Designing a minibinder for a DinB-like protein

A tryptophan, flanked by a phenylalanine and a nearby tyrosine, marks the binding site on our target, a DinB-like domain-containing protein from Flavobacterium. Nothing here is measured: every structure and effect is a prediction.

Target sequence: MKTDCYLLLNELKEITKQNLQHATGFQSLSNEQLNYKPASQSWSVLQCLEHLNYYAAFYHPHLKKSILASTAEAETFKSGFWGSYLVKMVIPSGNSKKMKTFKSMDPSRSVLSADVLERFIESQEEMLDLIDRAYKINLNKGRIPVTFTKLIKLKTGDALRFMVYHNKRHIAQALRLV

Starting binder, 72 residues: VSRRLRRLFRRLHRIFEENLGMDGDNPNPYAELEDYVEQMLSGDDDDDDDSSEEMEELIAALAALAAEEEEE

Predicted starting complex, target first:
């Protein structure tokens, strides 16, 4: 995929604003609503958000480092293989209808507090700031490792794309519970 | 060799699905990696540095998975 860098960042910024709006809306829910699970192997709203908090804790420091190291802009972004692959996995398809919990990235199985939501909201405000800073960097550079292996690296633009769409995916999952 | 490579690709795909909190019942988990391999074999008119690094990363990931299978 090749695209204009400003068009890409504008899209990611709009999605992140929508993600933040949805997260802010969750503040009106009771603790019972936030922890509701339709089945024992399903995620609650807070479990979806805590899963995303684990990703923010990993990727945001790497994104900051990559943005600070960049010295030039590029007009066009070309997605790498791993970035395209990961983004395709998190965008809904007609074949993916089951919900499963992953132990390594699964938040606590116990009841979670509203503190999870507050941390997620802060992470989305930070994502907006990272996107704003990314307008002045070369999105085709950066070697950001993926969460489960250091063998695979992402371009800065791909890590931003992945994070924004991954957040969107699990927020949509959480919204179906409300 | 080709069969082993396909098996390693499917295993890598499942690792990604599990880490992302996705459904593991993808009916064609090899198709995404197959497209990548086809692109690499058809030639490269793009940035050579990026393509070379991603090939090395793929080889390293597959080699790590192959080493795990030999412990069986």

All mutations are in the binder. Each mutant is made from, and compared with, the working design, the best so far.

Mutant 1. Problem: Y36, in helix 2, packs on target F81. Should Y36F be considered a gain-of-binding variant? Solution: Yes, it is predicted to gain binding and becomes the working design. The ring still meets F81, and binder E54 adds a hydrogen bond to the target's W82 backbone. This greasy contact probably has no use for a hydroxyl.

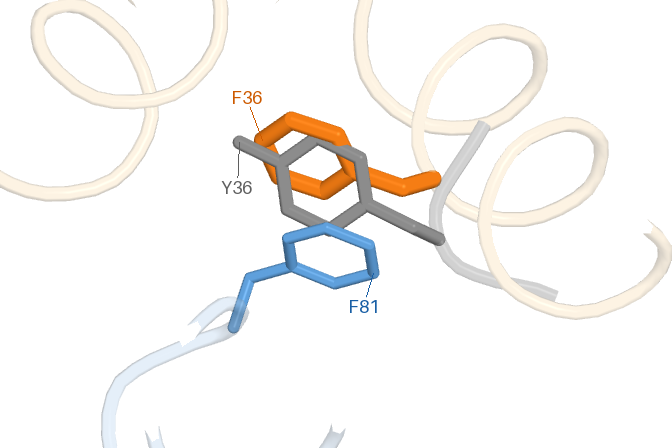
Y36F beside target F81, with the old side chain gray, the new one orange and the target blue. Each close-up shows one of several predicted models, with close polar atoms joined by dashes; the text counts only contacts that most of the models share.

Mutant 2. Problem: N19, in helix 1, touches target F148 and makes a backbone hydrogen bond to Y55; P29, in helix 2, grazes target Y85. What does N19A+P29A do to the interaction? Solution: It tightens the modelled interaction, and both mutations stay. A19 keeps those contacts, while A29 settles against target Y85, K88 and M89. Alanine suits helices, which may help at either position.

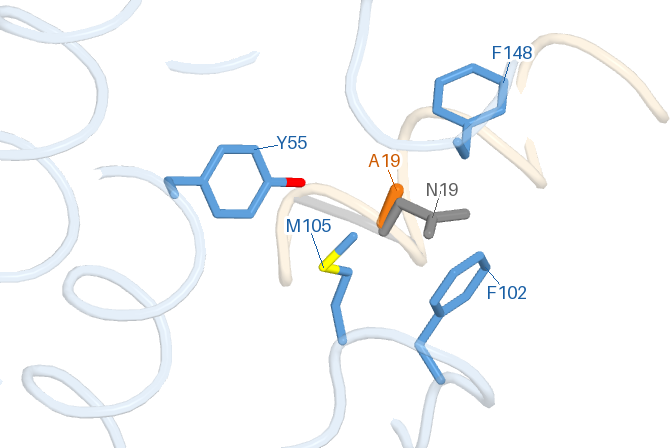
N19A with target Y55, F102, M105 and F148.

Mutant 3. Problem: Loop residue D46 has no steady target contact. Does D46M weaken binding? Solution: No, it strengthens predicted binding and is carried forward. M46 makes no steady contact either, so the interface offers no explanation.

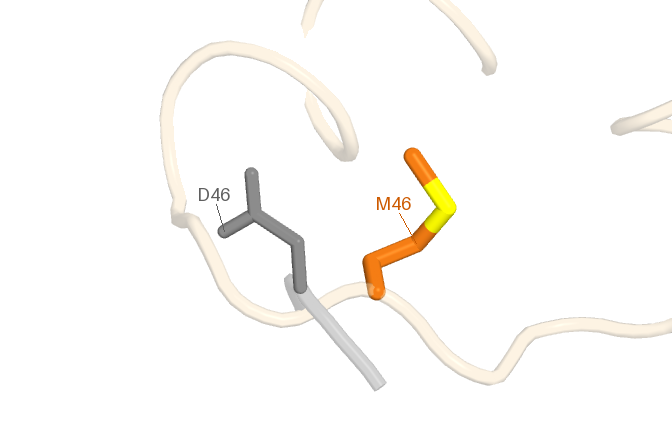
D46M, with the old binder laid onto the new pose and no target residue close enough to draw.

Mutant 4. Problem: Loop residue M22 packs on target V90 and R169, while N26 brushes the stretch from target K88 to S96. Does M22F+N26V still hold onto the target as well as before? Solution: No, its predicted hold is far weaker. F22 adds target M89, but V26 loses touch. Either the rigid ring or the missing polar amide could be responsible.

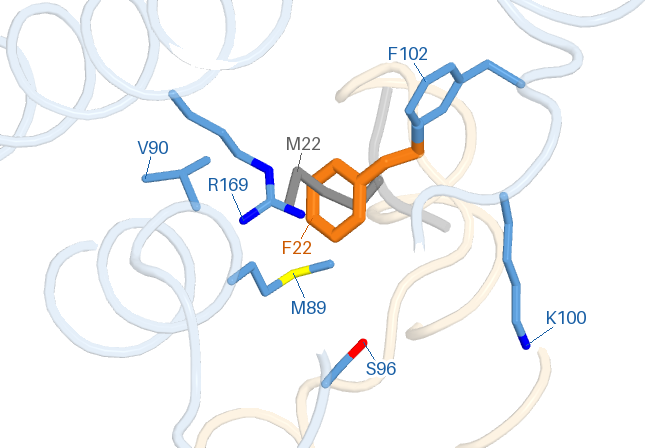
M22F with target M89, V90 and R169.

Mutant 5. Problem: L20, in helix 1, packs on target Y55, M89 and F162, and its backbone hydrogen-bonds to H51, H166 and H170. Is binding diminished in L20F? Solution: Yes, computed binding is diminished. F20 keeps these partners and adds target L86, so the pocket may simply fit leucine's shape better.

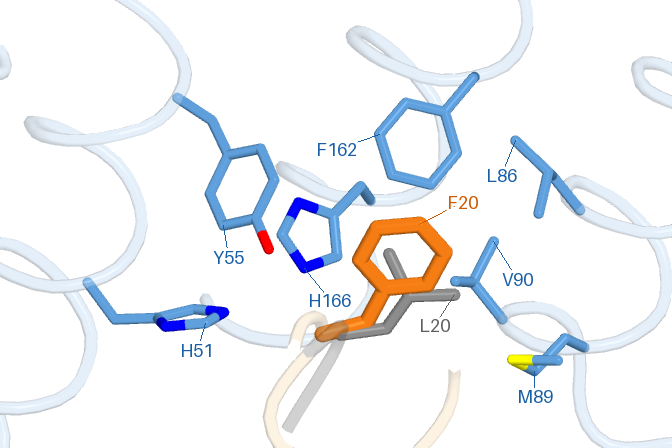
L20F among target Y55, L86, M89, F162 and H166.

Mutant 6. Problem: F16, in helix 1, lies against target W82, Y85, L86, M89, F148 and I152; loop residue D23 touches target K100. Is F16M+D23I a gain-of-binding variant? Solution: No, predicted binding falls sharply. M16 misses L86 and I152, and I23 meets T101 instead of K100. Poorer filling of the hydrophobic patch or the lost charge could explain it.

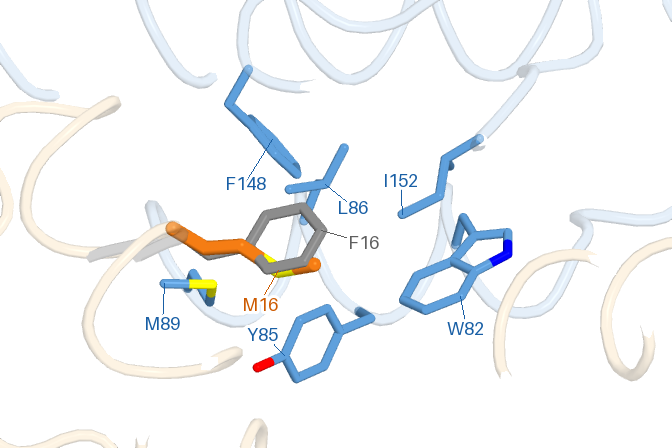
F16M with target W82, Y85, L86, M89, F148 and I152.

Mutant 7. Problem: E18, in helix 1, only grazes target F102. What does E18M do to the interaction? Solution: It loosens the modelled interaction. M18 makes the same faint contact, which leaves the loss unexplained.

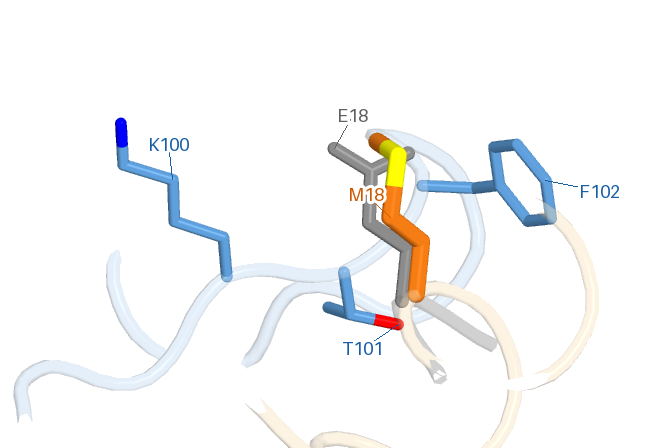
E18M near target K100, T101 and F102.

Mutant 8. Problem: I15, in helix 1, rests on target F148. Does I15V weaken binding? Solution: Yes, it is predicted to. Valine still reaches F148 but, being a carbon smaller, probably covers less of the ring.

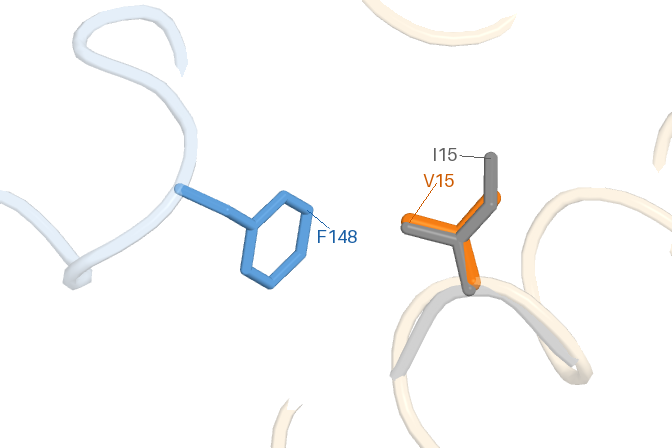
I15V against target F148.

Mutant 9. Problem: M22 packs on target V90 and R169. E32, in helix 2, touches target F81, hydrogen-bonds to S84 and forms a salt bridge with K88. Does M22L+E32D hold on as well as before? Solution: Yes, it is predicted to hold even better, and becomes the working design. L22 adds target M89; the shorter D32 retains only K88, salt bridge included. Snugger loop packing is plausible, but neither mutation is tested alone.

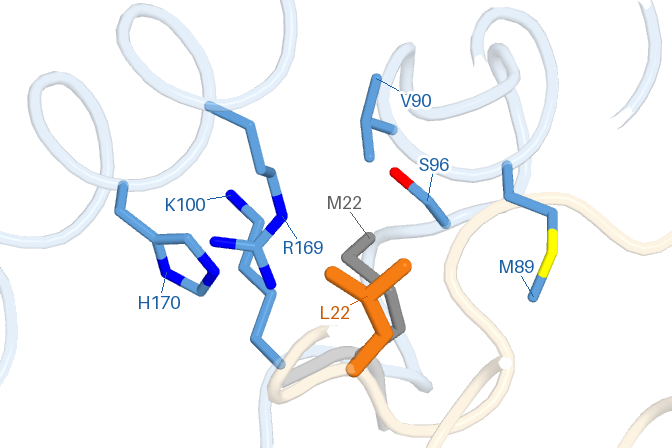
M22L with target M89, V90 and R169.

Mutant 10. Problem: N26 now hydrogen-bonds to the target backbone at K88 and I91 and packs on K88 and S93. Is binding diminished in N26P? Solution: Yes, predicted binding is greatly diminished. P26 has no steady contact, and binder A29 leaves target M89. Proline cannot replace the amide's hydrogen bonds, which likely anchor this loop.

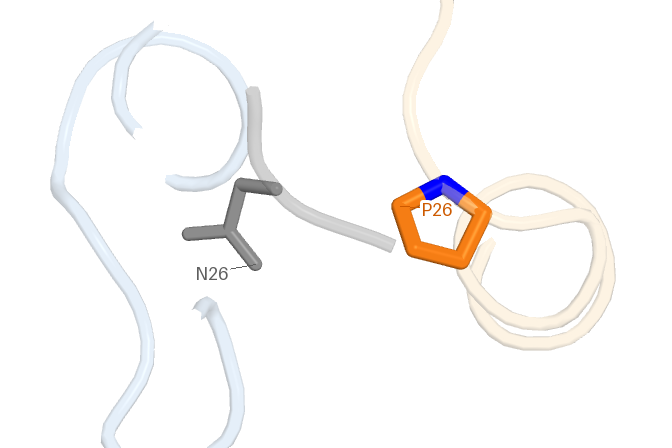
N26P, with the old binder laid onto the new pose and no target residue near enough to show.

Mutant 11. Problem: H13, in helix 1, hydrogen-bonds to target Y85 and packs on Y85 and M89. Should H13M count as a gain-of-binding variant? Solution: No, it loses much of its computed binding. M13 keeps only M89, and binder N26 loses its bond to target I91. Histidine's polar ring probably helps position the surrounding interface.

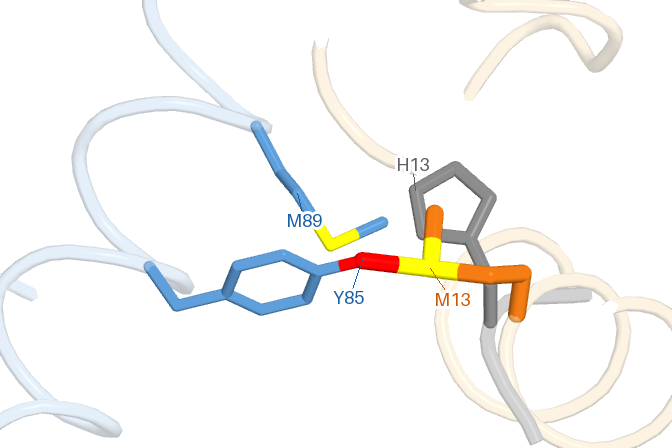
H13M with target Y85 and M89.

Mutant 12. Problem: I15 rests on target F148, and F16 spans the patch around target W82 and L86. What does I15T+F16W do to the interaction? Solution: It loosens the modelled interaction greatly. W16 keeps all of phenylalanine's partners, but T15 loses F148. Polar threonine may suit that ring poorly, or tryptophan may crowd the patch.

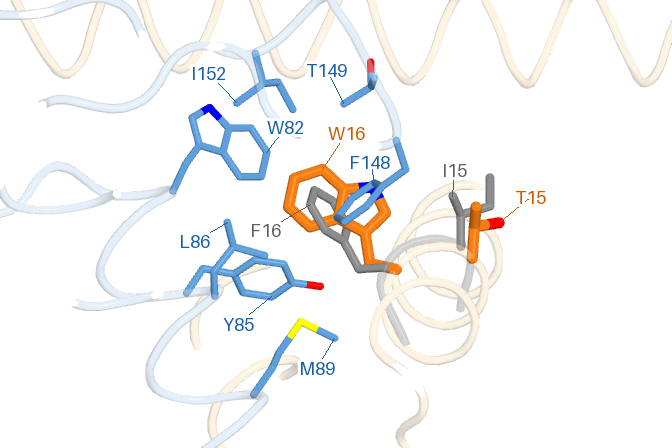
I15T+F16W with target W82, Y85, L86, M89, F148 and I152.

Mutant 13. Problem: F16 occupies that same patch, and E18 now brushes target M105. Does F16V+E18I weaken binding? Solution: Yes, predicted binding weakens. I18 packs on M105, but V16 gives up target W82, L86 and I152. Valine may be too short, though the other mutation could contribute.

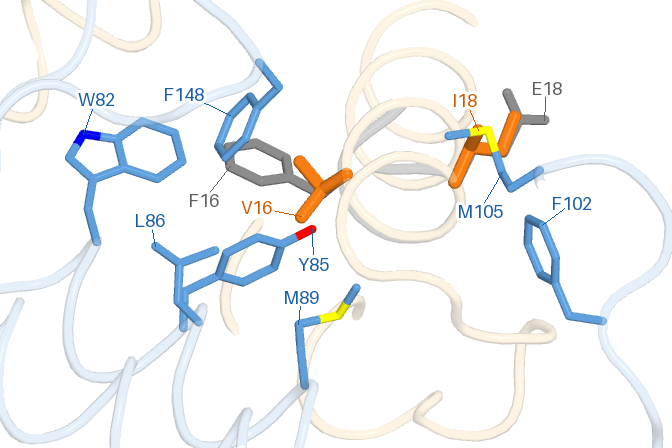
F16V+E18I with target W82, Y85, L86, M89, M105 and F148.

Mutant 14. Problem: F16 reaches target W82 and L86, among others, while D23 now skims target T101. Does F16Y+D23E hold on as well as before? Solution: No, its computed hold is much poorer. Y16 loses W82 and L86, and E23 makes only glancing contacts. The hydroxyl may be unwelcome in this nonpolar patch, but its effect is not isolated.

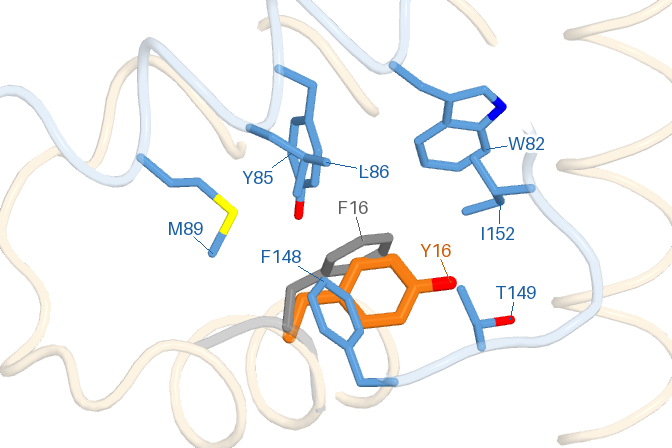
F16Y with target W82, Y85, L86, M89, F148 and I152.

Mutant 15. Problem: G21, just after helix 1, lightly touches target W43, H51, F102, M105, R169 and H170. Is binding diminished in G21D? Solution: Yes, predicted binding is heavily diminished. D21 presses on W43 and F102, while binder L20 loses its bond to target H166 and L22 leaves R169. This tight turn probably needs glycine's small size and flexibility.

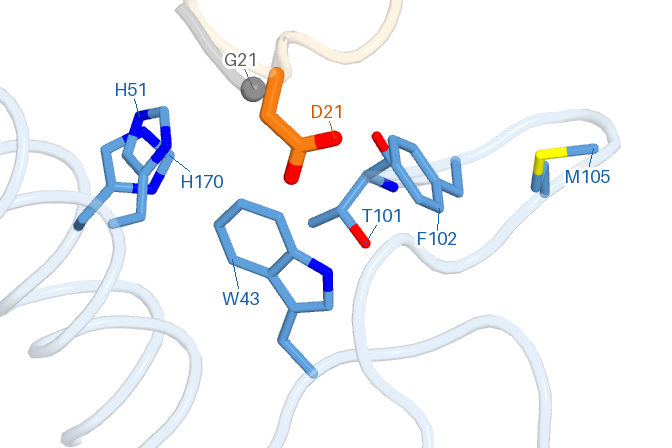
G21D among target W43, H51, F102, M105 and H170.

Mutant 16. Problem: N26 bonds to the target backbone at K88 and I91; N28, in helix 2, grazes K88. Is N26W+N28G a gain-of-binding variant? Solution: No, it is predicted to lose binding badly. Neither new residue stays in contact. As with valine and proline at 26, the missing amide is a likely cause, though glycine may also loosen the helix.

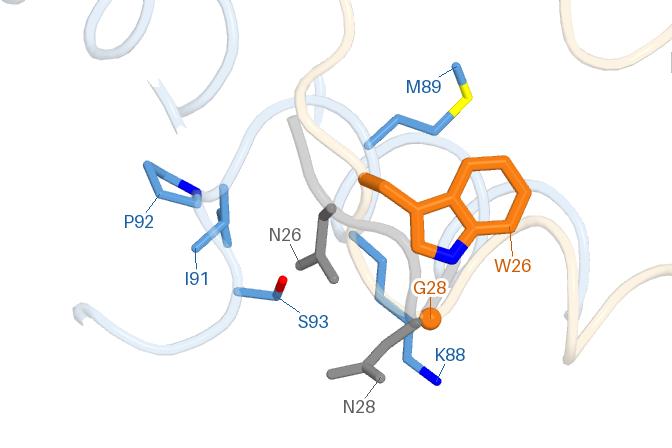
N26W+N28G near target K88, M89, I91, P92 and S93.

Mutant 17. Problem: L58, in helix 3, packs on target W82. What does L58A do to the interaction? Solution: It loosens the predicted interaction severely. A58 touches target F81 and W82, but the binder shifts and N26 loses both hydrogen bonds. Leucine's bulk may keep the binder properly seated.

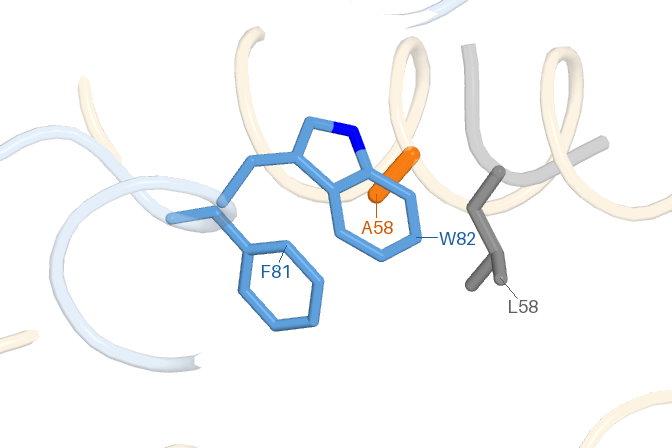
L58A with target F81 and W82.

Mutant 18. Problem: L12, in helix 1, just reaches target W82, and loop residue G24 has no steady contact. Does L12M+G24L weaken binding? Solution: Yes, modelled binding is far weaker. M12 packs on W82 and L24 skims target R169, but binder I15 leaves target F148 and F16 leaves L86. Either larger side chain might disturb the seating of helix 1.

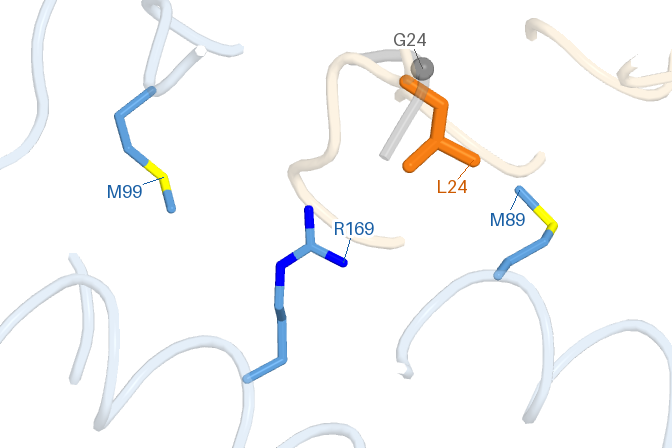
G24L near target M89, M99 and R169.

The best design is mutant 9, which carries N19A+M22L+P29A+E32D+Y36F+D46M and is predicted to bind far better than the start, with a confidently modelled interface.

Final binder: VSRRLRRLFRRLHRIFEEALGLDGDNPNAYADLEDFVEQMLSGDDMDDDDSSEEMEELIAALAALAAEEEEE

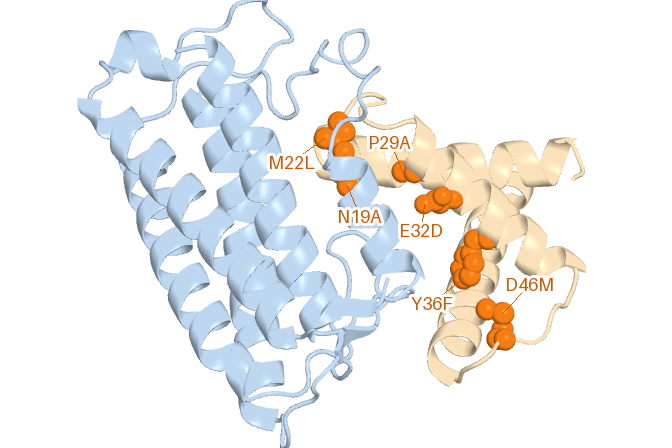
The final complex, with the target pale blue, the binder pale orange and the changed side chains as orange spheres.

What does this target want? The predictions favor well-fitted hydrophobic side chains in the binder: F16 on the patch around target W82 and L86, I15 on F148, L20 by Y55 and F162, L22 by V90, F36 on F81 and L58 on W82. Alanines at 19 and 29 are favored as a pair.

They also favor precise polar contacts: binder H13 to target Y85, N26 to the target backbone, and the L20 backbone to the target histidines, with glycine next door at 21. At the rim, binder D25, D32, D48, D50 and E53 pair with target lysines and arginines, though none is tested alone.

The predictions argue against shrinking 15 or 58, enlarging 20 or 21, trading away the polar groups at 13 and 26, or making 18 hydrophobic. Every replacement of F16 also fares worse, although always alongside another mutation. Extra contacts alone do not ensure better predicted binding.